# Editing an antibody Fv against a FeoA family protein from Hippea

Target, the FeoA family protein: MKLTNGEVGKSYIVASIDGGCIAKDRILKLGIIPGSTITIKRKAPLRGPFMVEVNGSDVVLGRGIASKIAIVEIK

Starting heavy chain (HC) and light chain (LC), each numbered sequentially: VH: QVHLEESGGGLVKPGGSLRLSCVASGFTFSSYDMSWIRQAPGKGLEWLSYIHKLGVPTSNADSMKGRFTISRDNARSSLYLQVHSLRVEDTAVYYCAREAKTSGGAGLIFDHWGQGTLVTVSS VL: QSALTQPPSASGTPGQRVTISCSGSSSNDGISDIHWYQQLPGTAPKLLIYSNNKRPSGVPDRFSGSRSGTSASLAISGLRSEDEADYYCAARPKFVIKAVFGTGTKVTVL

Backbone model:
Amino acid sequence: MKLTNGEVGKSYIVASIDGGCIAKDRILKLGIIPGSTITIKRKAPLRGPFMVEVNGSDVVLGRGIASKIAIVEIK
Amino acid sequence: QVHLEESGGGLVKPGGSLRLSCVASGFTFSSYDMSWIRQAPGKGLEWLSYIHKLGVPTSNADSMKGRFTISRDNARSSLYLQVHSLRVEDTAVYYCAREAKTSGGAGLIFDHWGQGTLVTVSS
Amino acid sequence: QSALTQPPSASGTPGQRVTISCSGSSSNDGISDIHWYQQLPGTAPKLLIYSNNKRPSGVPDRFSGSRSGTSASLAISGLRSEDEADYYCAARPKFVIKAVFGTGTKVTVL
């Protein structure tokens, strides 16, 4: 599933990162890599951005970037 | 002292299955990602499979897709590899390996290895 | 099935410096840092260098690693007979959870 399909208040593990070189570089610079834990804190309405926590820091992601982050549920 | 002990290897016929086990001691097993790596006789190292410390995600080498299933039991400090549809080319020493802790994700740096268990696939 | 290419062998006399190259394939996604493993005859591999140039505790400082672009190098200074082993580089593609080992280099001490 993609990060855009995740639920507010839940934590996920990043499985892979998709997209072009620019998107991948941006995601990497935010500290998001395969195996990272990512928690969805907020979704802005009307297809707005996501607020997530990664490595103890809050990060704002546009939906385009968030759609390139593959996640798995923590059982 | 960190120790990893593989078992479950042996002689099997082509088409058979095995379950490899790795028992960990001397560290908090549930805090570490783990992998299986194999080495055919006289050949190099081949990474096979990874499992996150929480049990998901898992990942397999593309060449092993559908035949190998990694799992773990954190309560028993144990790692498993279920191997199906064995072929002669699967003959190898199979190692379990602990991934070094890195910040933020899966680094796939193997700081401790078991002694390996030999799987021989022969008619 | 990306590969990390290493020379199949290298040799030196005691006291010499031996270097081993590790070259990544041309991949659009790139690879992470390079790590090195030593495998003494009949034993399991041992982590020798991680994150391009860092040594784990217990690894002598005569082992050093370096990286430039998609290529990496392991250097063994002051070569000793106990350094006769197989050496593997390793990396991960940057954006997936997979590991790739190099083709391996047998170091012989003459």

All structures and outcomes here were predicted by computation, and none came from an experiment.

## Step 1: LC I97V

LC Ile97, in CDR-L3, packed against target Pro34. Shortening it to valine was computed to be strongly unfavorable, and the starting design remained the incumbent. The variant could not be placed reliably on the target. Valine has one carbon fewer, which may have loosened the fit against the proline ring in this background.

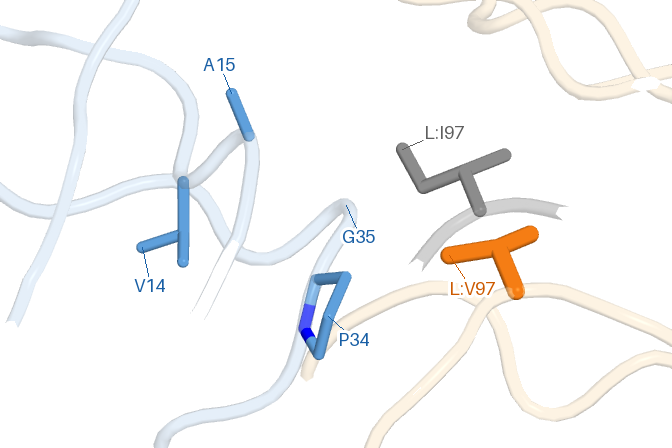
LC I97V near target Ala15, Pro34 and Gly35, with the old side chain in gray, the new one in orange and target residues in blue. Dashes in these pictures mark polar contacts in a single prediction; a bond that most other predictions lack is treated as absent in the text.

## Step 2: HC G105V

HC Gly105, in CDR-H3, lightly brushed the target stretch from Ile33 to Ser36. With valine there, the design was inferior by the score and was dropped. No dependable pose emerged. A branched side chain needs more room and allows fewer backbone shapes than glycine, and either could have disturbed this loop.

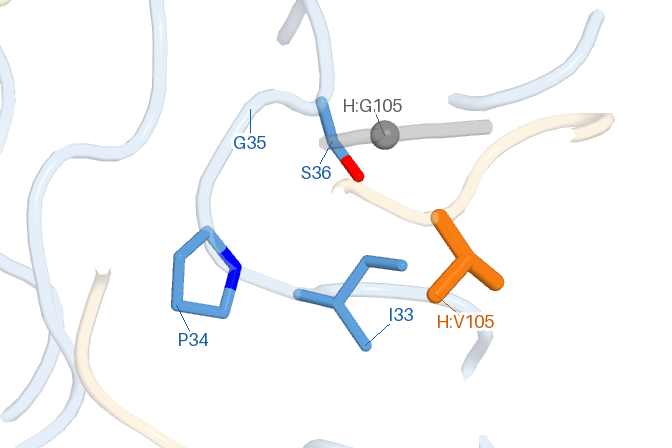
HC G105V beside target Ile33, Pro34, Gly35 and Ser36.

## Step 3: HC P57L

HC Pro57, in CDR-H2, rested on target Ile13 and Val72. The change to leucine was computed to be favorable, and this variant became the incumbent. Leu57 kept both contacts and also reached target Ala15. All three target residues are nonpolar and lie in strands, so the longer aliphatic side chain probably covered this hydrophobic patch more fully.

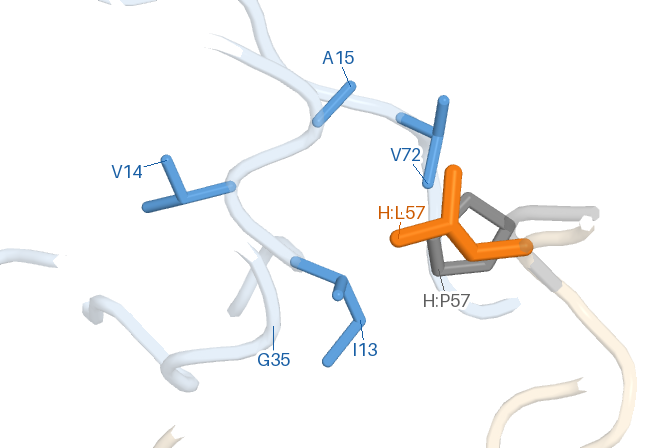
HC P57L with target Ile13, Ala15 and Val72.

## Step 4: HC L57P/K101Q/S103D, LC I97V

HC Leu57, on the target's Ile13, Ala15 and Val72, reverted to proline, and LC Ile97, on target Pro34, became valine. HC Lys101 and Ser103, CDR-H3 residues without stable target contacts, became glutamine and aspartate.

The combination was far inferior by the score and was discarded. Its position on the target was uncertain. Undoing step 3 and repeating step 1 plausibly contributed, but the individual effects could not be separated.

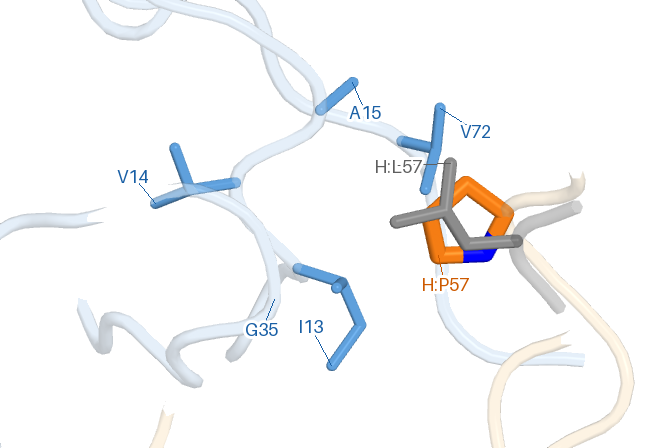
HC L57P with target Ile13, Ala15 and Val72.

## Step 5: HC H52F, LC I31P/F95W/I97V

HC His52 of CDR-H2 lay against target Ile13, while LC Ile31 of CDR-L1 had no lasting contact. In CDR-L3, LC Phe95 packed on target Ile17, Lys24 and Leu28 and shared a backbone hydrogen bond with Ile17, and LC Ile97 sat on target Pro34.

Replacing these with phenylalanine, proline, tryptophan and valine, respectively, was computed to be highly unfavorable, so the incumbent stayed. The model settled on no trustworthy arrangement, and no single edit could be blamed.

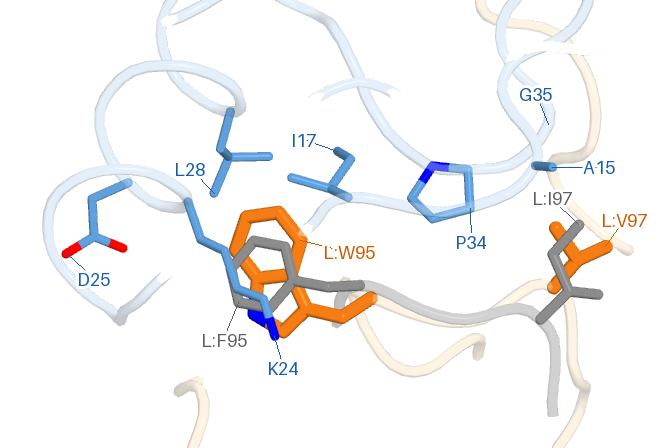
LC F95W/I97V near target Ile17, Lys24, Leu28 and Pro34.

## Step 6: LC I97V

LC Ile97, still against target Pro34, was shortened alone again, now with HC Leu57 present. The variant was inferior by the score and was not kept. This time Val97 was modelled packing on Pro34. The smaller side chain could evidently reach the proline, though perhaps less snugly.

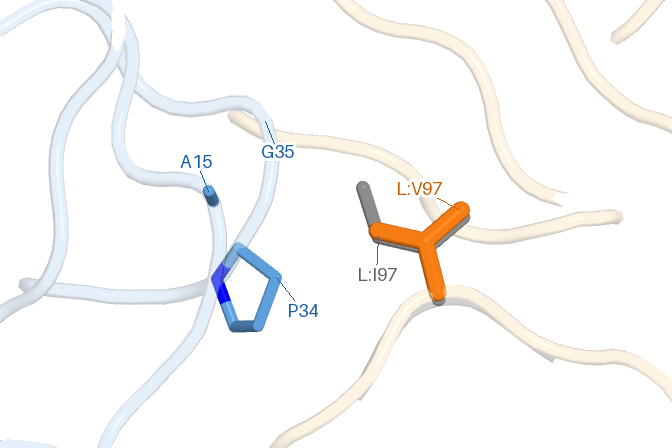
LC I97V beside target Ala15, Pro34 and Gly35.

## Step 7: HC L57P/S103H/G104F, LC F95L

HC Leu57 gave up its place on the target's strand patch to proline. HC Ser103, with no steady partner, became histidine, and HC Gly104, whose backbone hydrogen-bonded to target Ser36, became phenylalanine. Leucine replaced LC Phe95 at target Ile17, Lys24 and Leu28.

The set was computed to be very unfavorable and was rejected, although new contacts formed. HC His103 packed on target Asn55 and hydrogen-bonded to its backbone, and HC Phe104 met target Ile33 and Asn55. LC Arg92 bonded to the backbone of target Pro34, and LC Lys94 reached target Leu28.

However, HC Pro57 held only target Ile13, and LC Leu95 lost target Ile17. The hydrogen bonds from HC position 104 to target Ser36 and from HC Ala106 to target Pro34 also vanished. The gains apparently could not repay these losses.

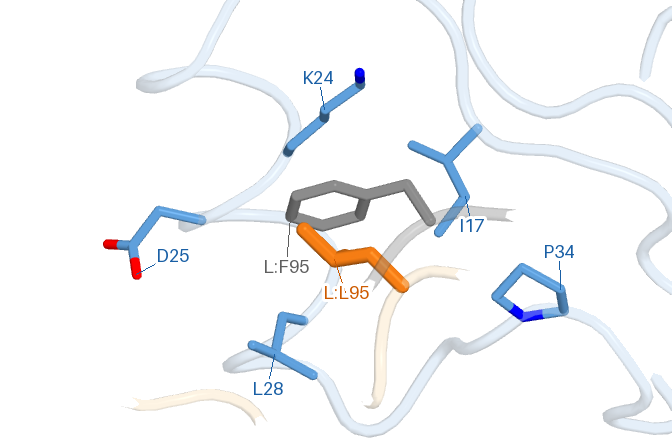
LC F95L with target Ile17, Lys24 and Leu28.

## Step 8: HC S103Q

HC Ser103, which had no regular contact with the target, was lengthened to glutamine. This proved inferior by the score, leaving the incumbent unchanged. Gln103 only grazed target Asn55, and the contacts offered no clear explanation for the decline.

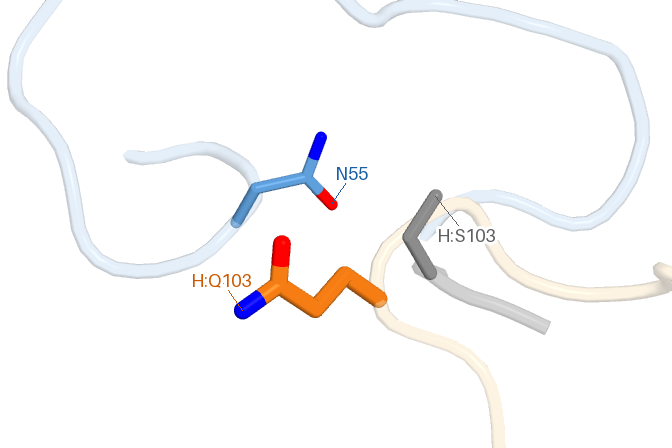
HC S103Q near target Asn55.

## Step 9: HC Y50D/V56Y/L57Y, LC F95Y

In CDR-H2, HC Tyr50 skimmed target Gly35, HC Val56 skimmed target Ile13 and Val72 through Lys75, and HC Leu57 covered the strand patch. LC Phe95 lay on target Ile17, Lys24 and Leu28. Position 50 became aspartate and the others tyrosine.

By the score the result was much inferior, and it was set aside. No credible pose was found. Adjacent large rings may have crowded CDR-H2, but that idea was not tested separately.

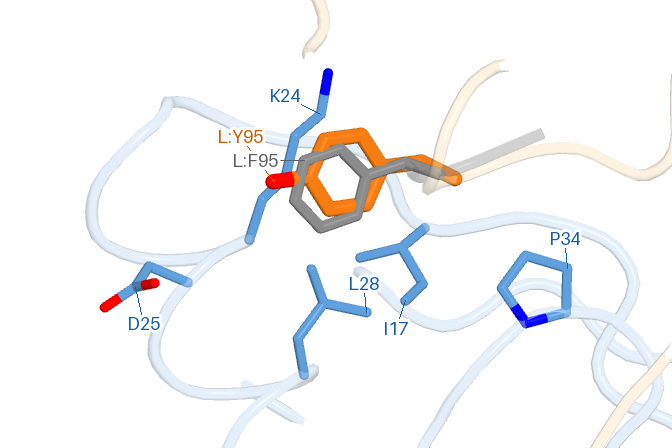
LC F95Y with target Ile17, Lys24, Asp25 and Leu28.

## Step 10: HC V56L/G104E, LC R92K/F95Y

HC Val56, at the edge of the target strands, became leucine, and HC Gly104, bonded to target Ser36, became glutamate. LC Arg92 of CDR-L3, in slight contact with target Ile33 and Pro34, became lysine. LC Phe95, on target Ile17, Lys24 and Leu28, became tyrosine.

The computed outcome was essentially neutral, and the incumbent was retained. HC Leu56 packed on target Ile13 and Ile74, HC Glu104 lost the Ser36 bond, and LC Lys92 had no persistent contact. LC Tyr95 left target Ile17 and lay along the helix at Lys24, Asp25 and Leu28. Added CDR-H2 packing may have offset the losses.

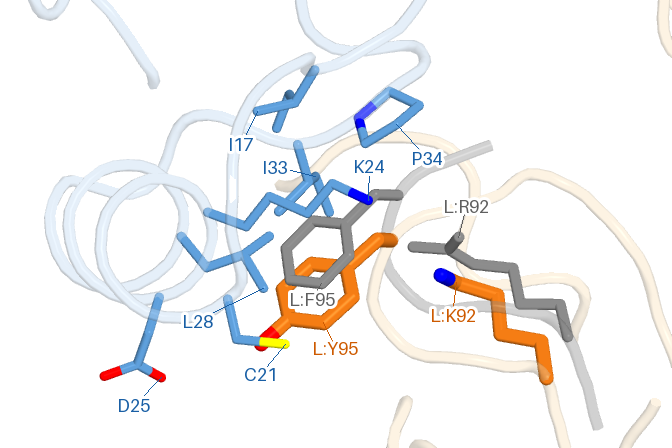
LC R92K/F95Y near target Ile17, Lys24, Asp25, Leu28 and Pro34.

## Step 11: HC A106Y

HC Ala106, in CDR-H3, formed a backbone-to-backbone hydrogen bond with target Pro34. Tyrosine here was computed to be unfavorable and was not adopted. The ring packed on target Leu28 and Ile33, but the Pro34 bond disappeared, as did the one from HC Gly104 to target Ser36. Accommodating the ring probably displaced the loop's backbone.

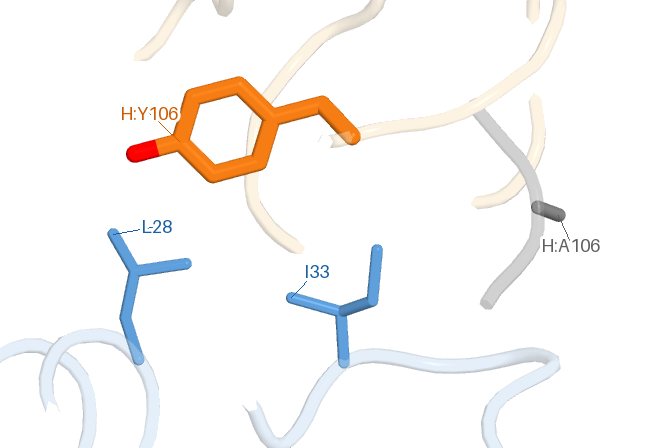
HC A106Y with target Leu28 and Ile33, the old binder overlaid on the new pose.

## Step 12: LC F95W

LC Phe95, packed on target Ile17, Lys24 and Leu28 and backbone-bonded to Ile17, was enlarged to tryptophan on its own. The design was markedly inferior by the score and was abandoned.

Trp95 touched the same residues but lost the hydrogen bond. Farther away, HC Leu54 of CDR-H2 left target Ile74, and HC Ala106 lost its bond to target Pro34. The larger ring may have shifted the whole Fv.

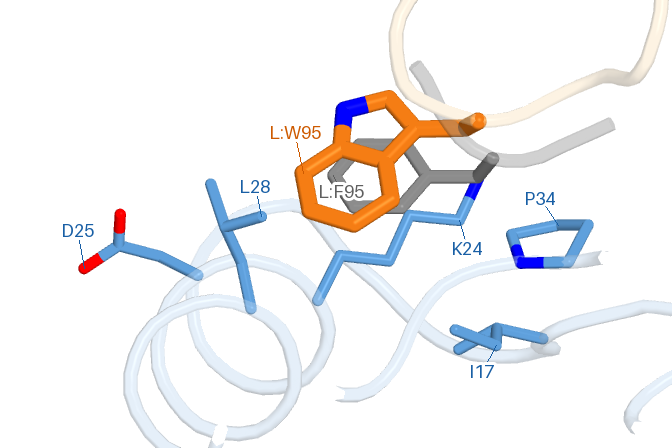
LC F95W with target Ile17, Lys24 and Leu28.

## Step 13: HC G105N

HC Gly105, lightly touching target Ile33 through Ser36, became asparagine. The edit was computed to be unfavorable, and the incumbent held.

Asn105 found no stable partner. Its neighbors HC Gly104 and Ala106 lost their hydrogen bonds to the target, and LC Phe95 stopped packing on target Ile17. LC Arg92 gained a bond to the backbone of target Pro34, and LC Lys94 met target Leu28. As with valine, the side chain seemed too large for this position.

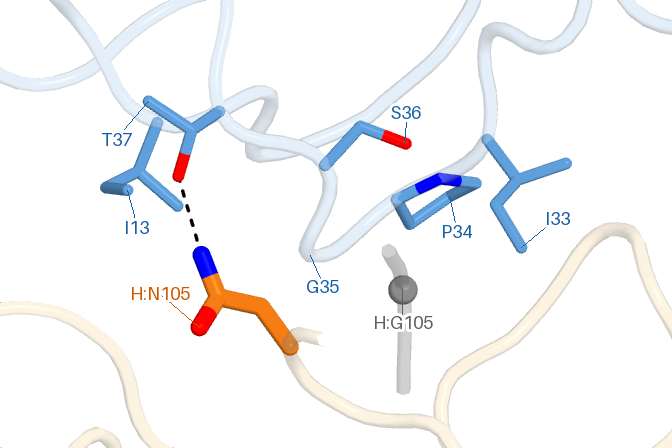
HC G105N beside target Ile33, Pro34, Gly35 and Ser36.

## Step 14: LC P93Y

LC Pro93, in CDR-L3 but without sustained target contact, was changed to tyrosine. Superior by the score, this variant became the incumbent. Tyr93 had no steady contact either, but the adjacent LC Lys94 now packed on target Leu28. Removing proline's backbone constraint may have let the loop settle against the helix. That contact had also appeared in rejected variants, so it was at best a partial explanation.

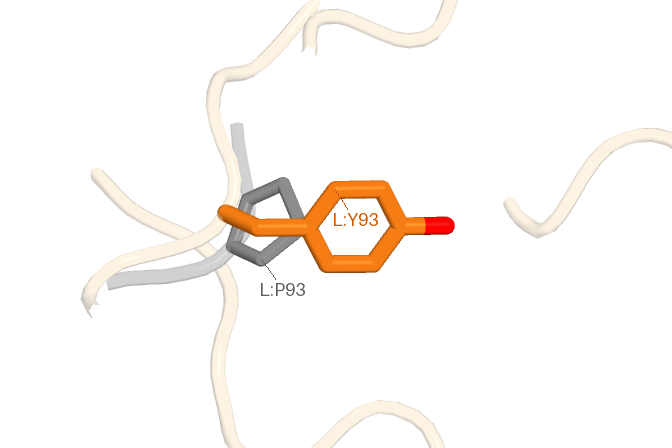
LC P93Y, with no target residue near enough to be shown.

## Step 15: HC D33S/K101Q, LC G30D/I97V

HC Asp33 in CDR-H1, HC Lys101 in CDR-H3 and LC Gly30 in CDR-L1 all lacked steady target contacts. They became serine, glutamine and aspartate, while LC Ile97, on target Pro34, became valine.

Together the edits were computed to be favorable, and all were carried into the new incumbent. LC Val97 kept Pro34, and the other edited residues still had no steady partners. HC Leu57 regained packing on target Ile13, while HC Gly104 lost its backbone-to-backbone bond with target Ser36.

These contacts did not explain the gain. Since I97V had been unfavorable alone, its cost may have been outweighed or removed by the altered surroundings.

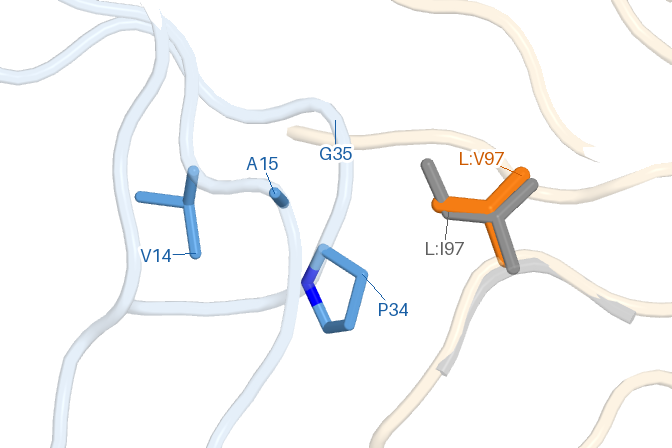
LC I97V near target Ala15, Pro34 and Gly35.

## Step 16: LC F95E

LC Phe95, with its ring on target Ile17, Lys24 and Leu28, was replaced by glutamate. The score marked the variant as inferior, and phenylalanine stayed.

Glu95 preserved the backbone bond to Ile17, packed on Ile17 and Lys24, and added a salt bridge to Lys24, but lost Leu28. HC His52 and LC Arg92 gained hydrogen bonds to the backbone of target Gly35 and Pro34, respectively. Charged groups are costly to strip of water, and the salt bridge probably could not replace the ring's nonpolar coverage.

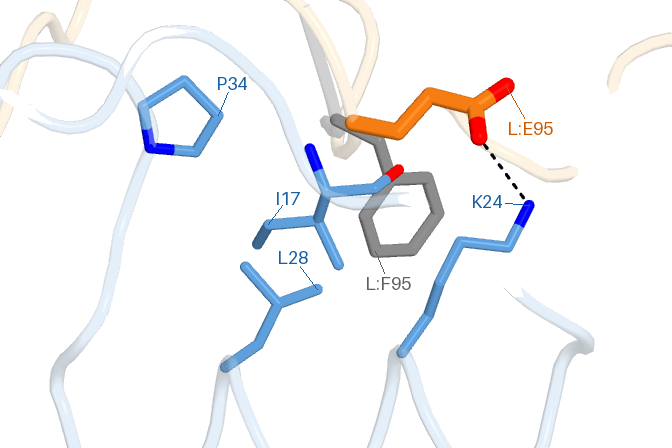
LC F95E with target Ile17, Lys24 and Leu28.

## Step 17: HC G105S

HC Gly105, still skimming target Ile33 through Ser36, became serine. The score was about level, so the incumbent kept its place. Ser105 brushed only Ile33, and HC Ala106 lost its bond to target Pro34. The HC His52 and LC Arg92 bonds seen in step 16 reappeared, perhaps compensating. Serine's small size may explain why it was tolerated, although valine and asparagine had been tried in earlier backgrounds.

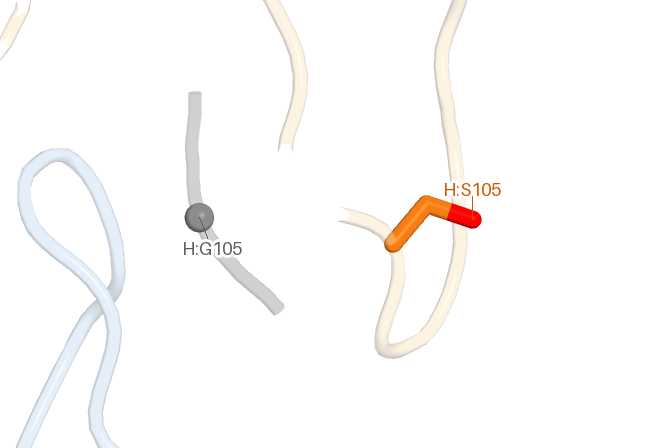
HC G105S, with the old binder overlaid on the new pose and no target residue close enough to draw.

## Step 18: HC L54A/V56F/L57S, LC R92L

HC Leu54, on target Ile74, became alanine, and HC Leu57, on target Ile13, Ala15 and Val72, became serine. HC Val56, bordering that patch, became phenylalanine, and LC Arg92, just touching target Pro34, became leucine.

This variant was computed to be strongly unfavorable and was dropped. It had no reliable pose. Trimming both leucines likely removed much of CDR-H2's hydrophobic contact, though the other edits may have contributed.

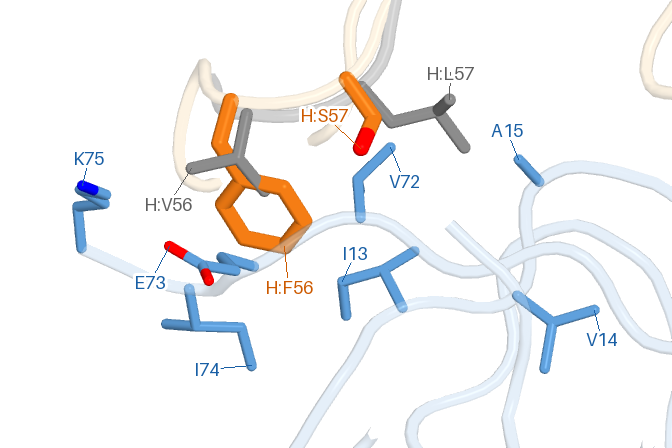
HC V56F/L57S near target Ile13, Ala15, Val72 and Ile74, with the variant overlaid on the earlier design's pose.

## The final design

The best design came from step 15 and carried HC D33S/P57L/K101Q and LC G30D/P93Y/I97V. It was far superior to the start by the score, and its interface was predicted with confidence.

Final sequences: VH: QVHLEESGGGLVKPGGSLRLSCVASGFTFSSYSMSWIRQAPGKGLEWLSYIHKLGVLTSNADSMKGRFTISRDNARSSLYLQVHSLRVEDTAVYYCAREAQTSGGAGLIFDHWGQGTLVTVSS VL: QSALTQPPSASGTPGQRVTISCSGSSSNDDISDIHWYQQLPGTAPKLLIYSNNKRPSGVPDRFSGSRSGTSASLAISGLRSEDEADYYCAARYKFVVKAVFGTGTKVTVL

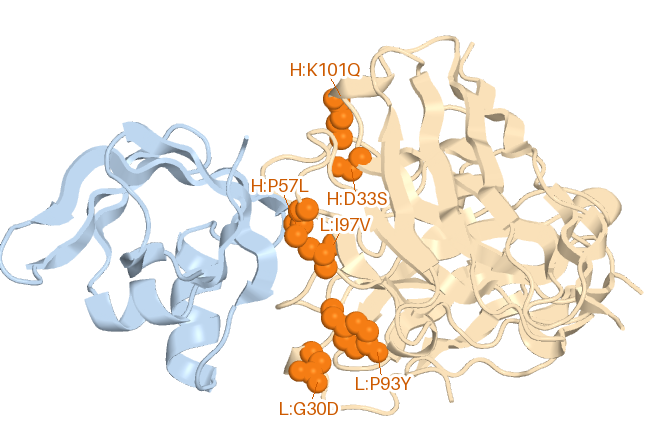
The whole final complex, with the target in pale blue, the binder in pale orange and side chains that differ from the start as orange spheres.

## What this target wants from a binder

The predictions favored nonpolar coverage of two target surfaces. On the strands and adjoining loop, HC Leu57 covered Ile13, Ala15 and Val72 and outperformed proline, supported by HC His52 on Ile13 and HC Leu54 on Ile74. At the other surface, LC Phe95 spanned target Ile17, Lys24 and Leu28, with LC Lys94 also on Leu28. Phenylalanine was preferred to tryptophan or glutamate, while tyrosine was tolerated only in one combination.

Target Pro34 took an aliphatic side chain at LC 97 and a backbone hydrogen bond from HC Ala106. Isoleucine was favored at LC 97 in isolated comparisons, with valine succeeding only alongside other edits. Small residues suited the CDR-H3 tip: serine at HC 103, glycine or serine at 105, and alanine at 106. Away from direct contact, tyrosine was favored over proline at LC 93.

The predictions argued against adding bulk at the CDR-H3 tip, shrinking the CDR-H2 leucines, and accepting new polar contacts at the expense of established hydrophobic packing.